Mutating a nanobody against the UPF0246 protein GQR93_07610

The target was the UPF0246 protein GQR93_07610 from Bacillota, or possibly one domain of it.

Target sequence: MKLIISPAKKMVTNLNDFEVKDLPIYLRASQKLLKAMQELTYADAQALWHTSDKLTKTNYDQLQKMELTSRLTPAVLSFTGIQYQYMAPDILTAPALNYIQENLRILSGLYGILKPFDGVVPYRLEMQAHIPLVGMKNLYSFWGDRLYQSLNINKEPIINLASREYSKAIIPFLKPNDIFIDVVFGHLVNGQLKTRATLAKMARGEMVRFIAENQLTMVEDIKRFDSPNYVFDLKRSTAKKLVFIEKTNRSNK

Starting nanobody, numbered sequentially along the chain: DVQLVESGGGSVQAGGSLRLSCAASGKTDLIGAMGWFRQAPGKEREGVAAGAFVSGRTYYADSVKGRFTVSLDNAENTVYLQMNSLKPEDTALYYCAASERDGPFKISPSEFDYWGQGTQVTVSS

Backbone model:
């Protein structure tokens, strides 16, 4: 059973706490993207990132100094967004760490696809970036079916815990016999399922931790995810979609 | 559309040396790694050595460590195999292979996308 998740915009370098176990599998492709980004003018880079002048200046200076093979941090410890905070990879048990290395894949605009302990450097490149790089319309065209191929979906189910921005890099290449299952975290407003992006990211992080700490191998067992905040909803779920609903309908005084 | 052309095979006495080369042509801009496999008559094809263009990581089969050296020329999309202290058991058809992946996790045929036609290496006692 494989799990896919989104990266985060916020990243750190940490050279001391955990060893890098491998390198990204498409590093030649990543190097080509990096070189194209380093050739952008400041104005084009600002347009790529949609950032203030202050943040653009910092990012642009860092971009010019980037090297993909030195000062590496394990990917799962380099991303620091709310999803990764709630996954808490730095406190997982040894069996859970081994589980995520084998079964978790992080999608990335720059690297394509990452194992948790692949060595990365901080970067800023969203998968849905609009500026043509390397002669391609967008990054979805650049990566093509490479990310789908690297997941080896024919052997096992894929559990989608990624945002739509990132899952769009996989979904168009799915074949009829592939098992690809969406996981949705939401709440009910007048009987209609609604989602909140921040709460969904928290829940996705918790779900990865739950699956890893319990060494789950069967999709059916994911339905047993019982956080303080969510319960599985059979009525809204299908064979390809697992829906979890917030428990918190109590009035705040 | 990647084409691989091997050269440098031949016959040599035990203890001798040979240098194989393989140039990639066609759509080579995303080739991440190149390497060498070999197949003796009646045996399965086995991985010998491989290298990655960006990371510089190398792999060697245990049977060739210390005797063979793989190297890459990034500008020419070319891999070399320097084979020293050759033994009769090194006799095989040597295949060049290329992958879009950066570096071998394990040298197996399934990890490589493109193949050359092979060059014969014969080591006499």
């Amino acid at each position: 059973m494989k799990l896919i998740i989104s990266p985060a915009k916020k990243m750190v370098t940490n050279l001391n706490d955990f060893e890098v176990k491998d390198l990204p599998i498409y590093l030649r492709a990543s190097q080509k993207l990096l070189k194209a980004m380093q050739e952008l003018t400041y104005a084009d880079a600002q347009a790529l990132w949609h950032t203030s002048d202050k943040l653009t200046k910092t990012n642009y200076d860092q971009l010019q100094k980037m090297e993909l093979t030195s000062r590496l941090t394990p990917a799962v410890l380099s991303f620091t967004g709310i999803q990764y905070q709630y996954m808490a990879p730095d406190i997982l048990t040894a069996p859970a760490l081994n589980y995520i290395q084998e079964n978790l894949r992080i999608l990335s605009g720059l690297y394509g696809i990452l194992k948790p302990f692949d060595g990365v450097v901080p970067y800023r490149l969203e998968m849905q970036a609009h500026i043509p790089l390397v002669g391609m319309k967008n990054l979805y065209s650049f990566w093509g079916d490479r990310l789908y191929q690297s997941l080896n979906i024919n052997k096992e189910p894929i559990i989608n815990l990624a945002s739509r921005e990132y899952s769009k890099a996989i979904i168009p290449f799915l074949k009829p016999n592939d098992i690809f299952i969406d996981v949705v975290f939401g709440h009910l407003v007048n009987g209609q399922l609604k989602t909140r992006a921040t709460l969904a990211k928290m829940a996705r992080g918790e779900m990865v931790r739950f699956i890893a700490e319990n060494q789950l191998t069967m999709v059916e067992d994911i339905k047993r995810f019982d956080s303080p905040n969510y319960v599985f909803d059979l009525k809204r779920s299908t064979a390809k979609k697992l829906v979890f609903i917030e428990k918190t309908n109590r009035s705040n005084k | 559309d990647v084409q691989l052309v091997e050269s440098g095979g031949g016959s040599v006495q035990a203890g001798g040396s040979l240098r194989l080369s393989c140039a990639a042509s066609g759509k080579t801009d995303l080739i991440g790694a190149m390497g060498w496999f070999r197949q003796a008559p009646g045996k399965e094809r086995e991985g010998v050595a491989a290298g990655a263009f960006v990371s510089g990581r190398t792999y060697y089969a245990d049977s060739v460590k210390g005797r063979f050296t793989v190297s890459l020329d990034n500008a020419e999309n070319t891999v070399y195999l320097q084979m020293n202290s050759l033994k009769p058991e090194d006799t095989a058809l040597y295949y060049c292979a290329a992958s879009e992946r950066d570096g071998p996790f394990k040298i197996s045929p399934s990890e490589f996308d493109y193949w050359g036609q092979g060059t014969q290496v014969t080591v006499s006692s």

All structures and effects on binding described here were computed, and none has been tested by experiment.

The first trial made two mutations in the nanobody's CDR3, D102E+P104N, and the modelled interaction became much stronger. Glu102 did what Asp102 had done, forming a backbone-to-backbone hydrogen bond with the target's Ile25 and resting against its Leu27. Pro104 had made no lasting contact, and Asn104 only grazed the target's Asp22. Elsewhere, the binder's Leu30 gained contact with target Lys32, and its Arg101 with target Tyr26. Replacing a proline frees the backbone, which may have let the loop settle better, but the two mutations came together and neither could be given the credit. This design became the parent, the one on which further mutations were made and against which they were compared.

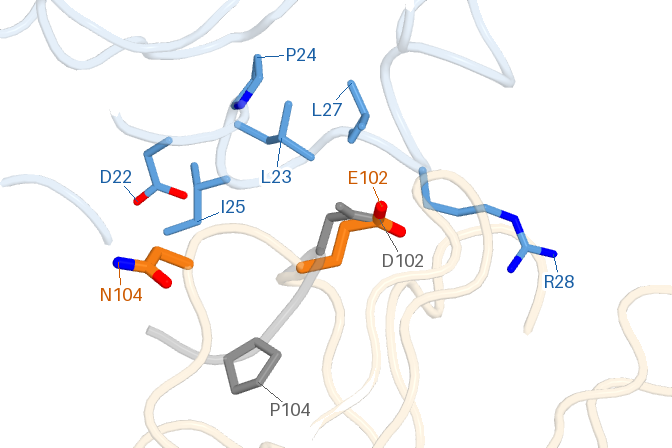
D102E+P104N near target residues Asp22 to Ile25, Leu27 and Arg28, with old side chains in gray, new ones in orange and the target's residues in blue. Throughout, dashed lines are the polar contacts of just the one model drawn; the text goes by what most predictions agree on, which may be fewer bonds.

The next trial, V54F in CDR2, ranked far worse than the parent. Val54 had sat against Leu27 and Arg28 on a target helix. The phenylalanine kept Leu27 and reached the target's Gln31, Leu68 and Thr69, but gave up Arg28. A larger side chain can touch more of a surface without fitting it better, and the compact valine probably matched this spot more closely than the ring did.

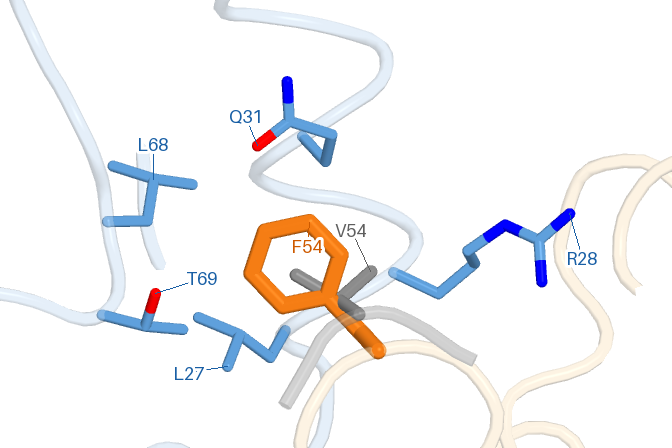
V54F with Leu27, Arg28, Gln31, Leu68 and Thr69 of the target.

With R57Y, also in CDR2, computed binding went down. The binder's Arg57 had formed a salt bridge with target Asp22 while lying against the neighboring Leu23. Arginine suits such a pair because it carries a positive charge at the end of a long, partly nonpolar chain. Tyr57 maintained no contact with the target, and the loss of both interactions was the likely cost.

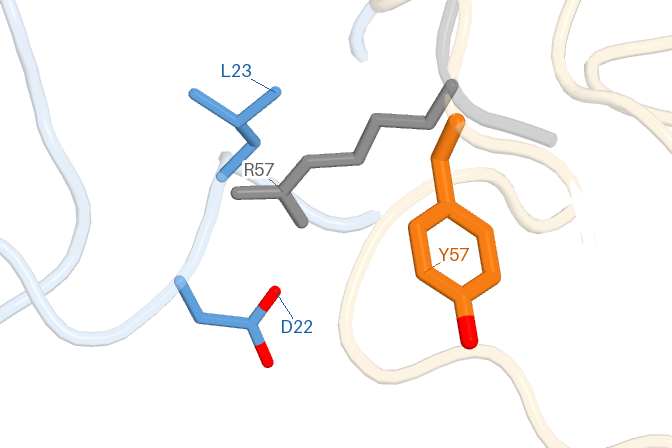
R57Y beside the target's Asp22 and Leu23.

E100N, in CDR3, was expected to give a much weaker binder. Glu100 had made a salt bridge with the target's Arg146, whereas the shorter, neutral asparagine found no stable partner, and the nanobody moved on the target. The binder's Asp29 left target Lys32 to pair with Arg146, and its Leu30 came away from target Ala29. New contacts from binder Thr28 to target Arg28, and from binder Val54 to target Thr69, did not make up the difference. Glu100 thus appeared to help position the nanobody as well as supply a charge.

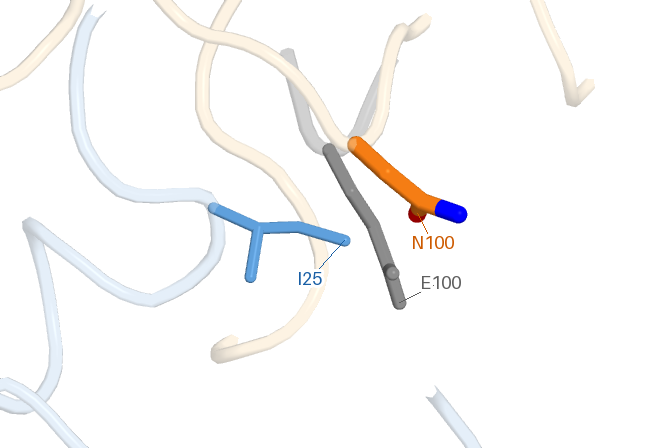
E100N near target Ile25, with the previous binder superimposed on the new pose.

Another trial at position 57, R57V, was inferior to the parent by the score. Valine is short and uncharged, and it retained neither the salt bridge to target Asp22 nor the contact with target Leu23. The binder's Arg101 also lost touch with target Tyr26. Since an aromatic and a small aliphatic residue had both fallen short, this position seemed to need arginine's combination of reach and charge.

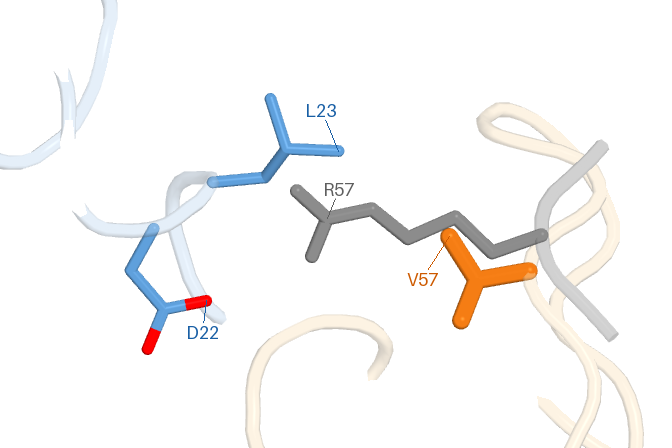
R57V alongside Asp22 and Leu23 of the target.

The combination V54F+E102D weakened the modelled interaction. Phe54 again traded the target's Arg28 for Gln31, Leu68 and Thr69. Asp102 kept the backbone bond to target Ile25 and the contact with Leu27, and added hydrogen bonds to the backbone of Leu27 and Arg28. The binder's Asn104 came against target Ile25, while its Asp29 fitted less closely against target Lys32. The drop was smaller than with V54F alone, so the aspartate's extra hydrogen bonds may have offset part of the ring's cost. That comparison also cautioned against assuming that glutamate is always preferable at position 102.

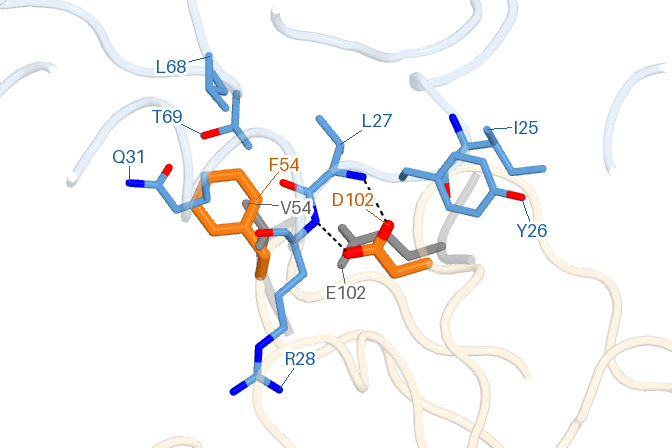
V54F+E102D with the target's Ile25 to Arg28, Gln31, Leu68 and Thr69.

The trial of E100F ranked worse than the parent. The salt bridge to target Arg146 disappeared, and the ring only brushed the target's Ile25 and Tyr26. The binder's Leu30 exchanged target Lys32 for Arg146, and its Arg101 parted from Tyr26. The penalty was milder than with asparagine, but hydrophobic bulk was apparently no substitute for an acid facing Arg146.

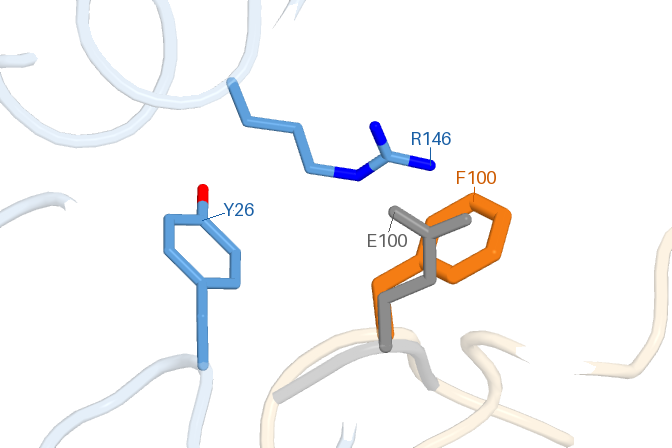
E100F shown with target Tyr26 and Arg146.

In CDR1, L30R lowered computed binding. Leu30 had nestled against the target's Ala29, Phe142 and Lys32, whose long side chain offers nonpolar surface despite its charged tip. Arg30 left that patch and formed a salt bridge with target Asp145, which placed it against the like charge of target Arg146. The binder's Glu100 lost its bridge to Arg146, and its Asp29 and Arg101 lost packing against target Lys32 and Tyr26, respectively. Framework residue Asn74 gained hydrogen bonds to target Arg28. The new ion pair seemingly could not pay for the vacated patch, the repulsion and the broken bridge.

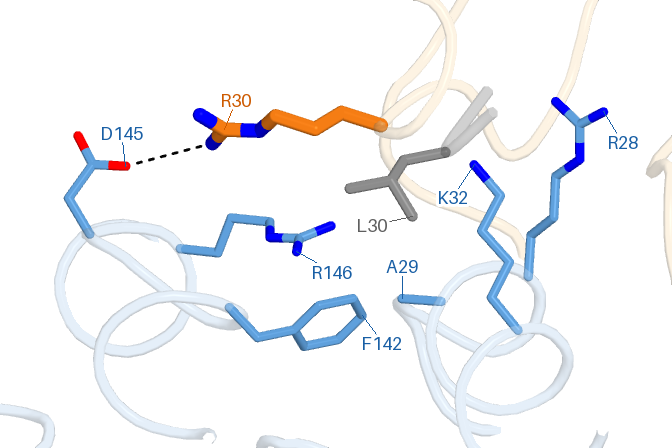
L30R among target residues Arg28, Ala29, Lys32, Phe142, Asp145 and Arg146.

L30P made the modelled interaction much weaker. Proline also abandoned the patch of Ala29, Lys32 and Phe142, and made only glancing contact with the target's Arg146. The changes elsewhere matched those seen with arginine, including the loss of the binder's Glu100 salt bridge. Because they occurred without any added charge, the common cause was probably the removal of leucine from its seat. Proline offered no compensating ion pair and restricts the backbone, which may explain the larger drop.

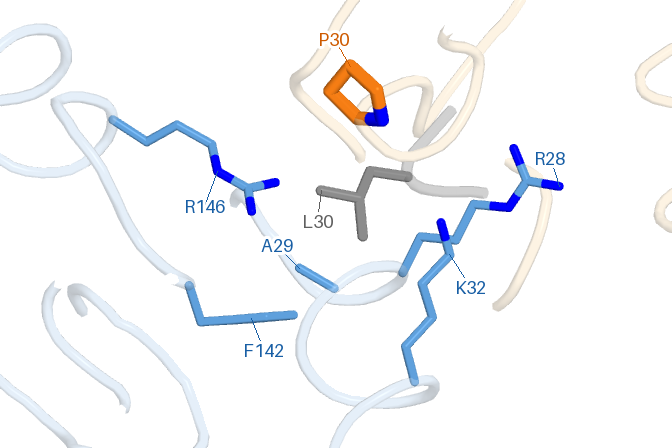
L30P with the target's Arg28, Ala29, Lys32, Phe142 and Arg146.

S55A+E100A, spanning CDR2 and CDR3, was expected to be a weaker binder than the parent. Ala55, like the serine before it, lightly touched the target's Leu23 and Thr69. Ala100 could not bridge to target Arg146 and merely skimmed Ile25. As with E100N, the binder's Asp29 paired with Arg146 and its Thr28 made a backbone hydrogen bond with target Arg28. The binder's Leu30 left its whole patch for Arg146. The result agreed with the other replacements of Glu100, although the contribution of S55A could not be separated.

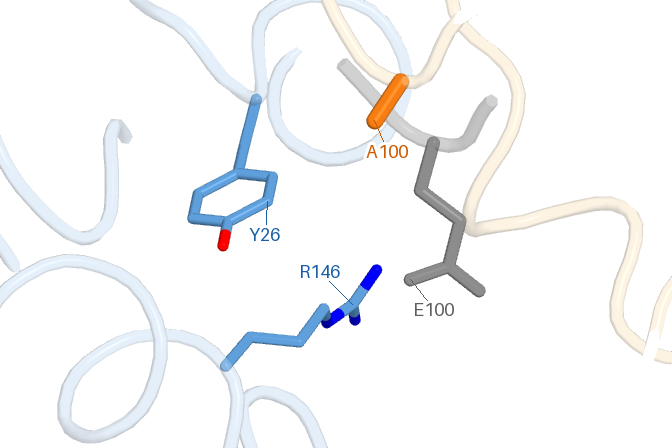
E100A near Tyr26 and Arg146 of the target.

Computed binding fell sharply with S55G. Ser55 had been only marginally in contact with the target's Leu23 and Thr69, and glycine kept a faint contact with Thr69, so the local change did not explain the result. More happened in CDR1, where the binder's Asp29 and Leu30 drew away from target Lys32 toward Arg146, and Leu30 also lost target Ala29. The binder's Asn74 gained a backbone hydrogen bond with target Arg28. One possibility is that glycine loosened CDR2 and so altered how the neighboring loop sat.

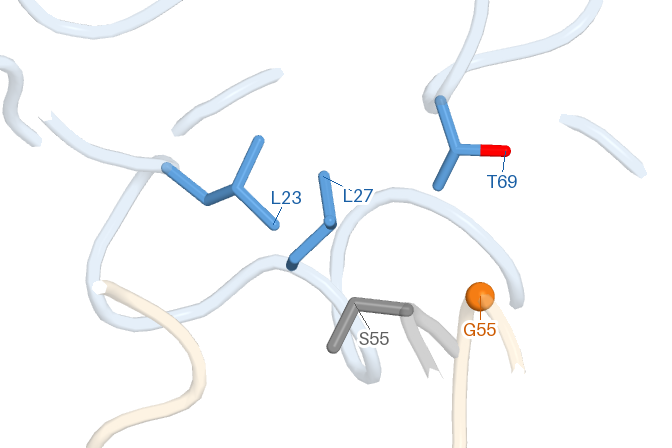
S55G with target Leu23, Leu27 and Thr69.

The pair I31V+N104F, in CDR1 and CDR3, was far inferior by the score. Val31 preserved the backbone hydrogen bond that Ile31 had made with the target's Arg28. Phe104 engaged the target more than asparagine had, lying against Lys21 and Asp22 and making a backbone hydrogen bond with Asp22. However, the binder's Leu30 lost target Ala29, Lys32 and Phe142. That loss plausibly outweighed the gain in CDR3, though either mutation could have caused it.

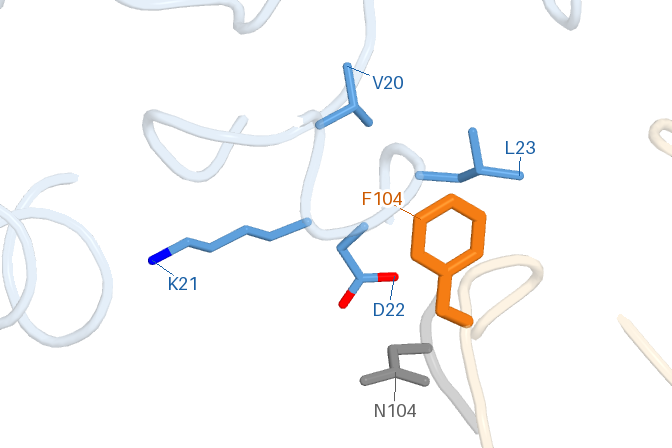
N104F beside the target's Val20, Lys21, Asp22 and Leu23.

The single mutation I31L strengthened the modelled interaction. Leu31 made the same backbone hydrogen bond to target Arg28 as isoleucine, and no other change in contacts accounted for the gain. Leucine branches one carbon farther from the backbone, so it may have supported the shape of CDR1 better. The mutation was kept, and this design became the parent.

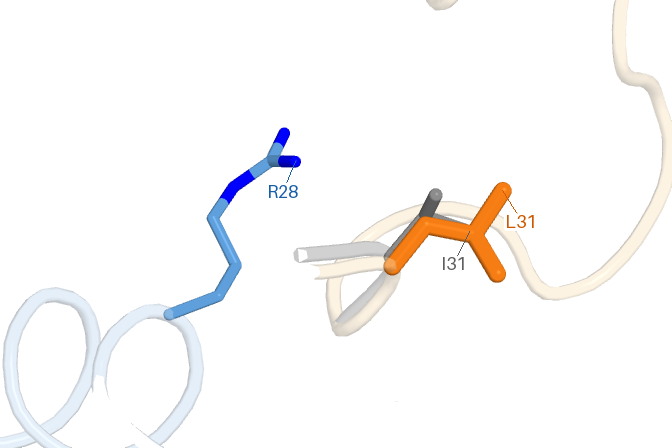
I31L next to Arg28 of the target.

R101K, in CDR3, left computed binding about the same. Arg101 had lain against the target's Ile25 and Tyr26, and lysine touched both more lightly. The closer packing of arginine therefore seemed to contribute little, at least when another long, basic residue took its place. The parent retained Arg101.

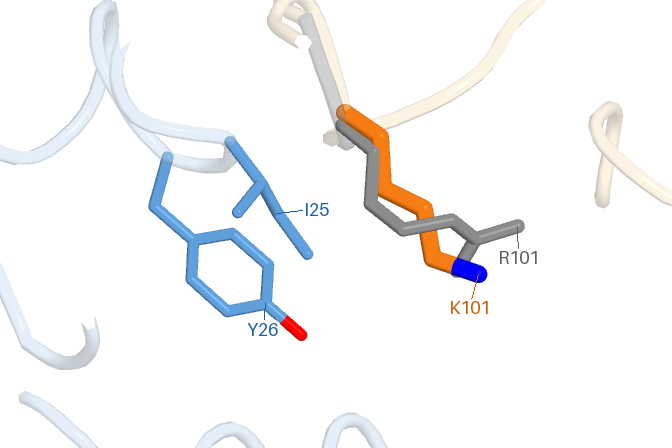
R101K with the target's Ile25 and Tyr26.

The trial of G103L, also in CDR3, ranked better than the parent. Gly103 had grazed the target's Asp22 and Leu23, yet Leu103 had no persistent contact with the target at all. Its neighbors rearranged instead. The binder's Glu102 came to rest against target Leu23 and Ile25, while its Arg101 lost target Tyr26 and its Asn104 lost the packing and backbone hydrogen bond it had with target Asp22 in the parent. The benefit was presumably indirect, perhaps because replacing a flexible glycine favored a loop shape that seated Glu102 well. This mutation was carried forward.

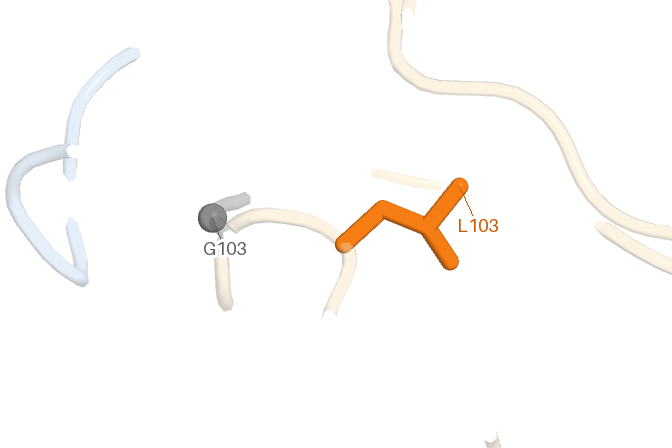
G103L with the previous binder superimposed on the new pose and no target residue near enough to be drawn.

The best design overall was I31L+D102E+G103L+P104N. It ranked far better than the starting nanobody, and its interface was predicted with confidence.

Final sequence: DVQLVESGGGSVQAGGSLRLSCAASGKTDLLGAMGWFRQAPGKEREGVAAGAFVSGRTYYADSVKGRFTVSLDNAENTVYLQMNSLKPEDTALYYCAASERELNFKISPSEFDYWGQGTQVTVSS

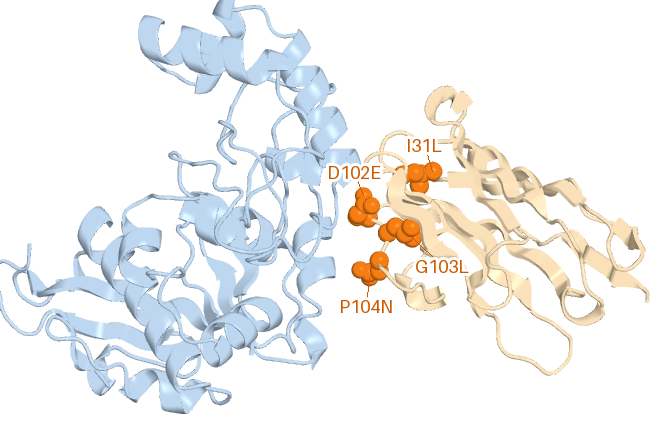
The whole final complex, with the target in pale blue, the nanobody in pale orange and the side chains that differ from the start as orange spheres.

For this target, the predictions favor a binder with well-placed charges and closely fitting nonpolar side chains. Three salt bridges held the final model, from binder Glu100 to target Arg146, from binder Arg57 to target Asp22, and from binder Asp29 to target Lys32. The replacements tried supported an acid at 100 and a long, basic residue at 57, while Asp29 was never varied. The binder's position 30 favored leucine against the target's Ala29, Lys32 and Phe142, and its position 54 favored a compact valine against the target's Leu27, Arg28 and Gln31. Target Arg28 was also held by the backbone of binder Leu31, the ring of Phe53 and the framework residue Asn77. In CDR3, the backbone of residue 102 bonded to target Ile25 whether it carried aspartate or glutamate.

The predictions argue against removing the charge at binder positions 57 or 100, and against phenylalanine at 54, glycine at 55, or arginine or proline at 30. They also disfavor gaining contacts elsewhere at the price of unseating Leu30. The improvements came from changes that added little direct contact of their own, namely leucine at 31 and 103 and the Glu102 and Asn104 pair, so the most promising mutations appear to be those that adjust the loops while leaving the anchoring residues in place.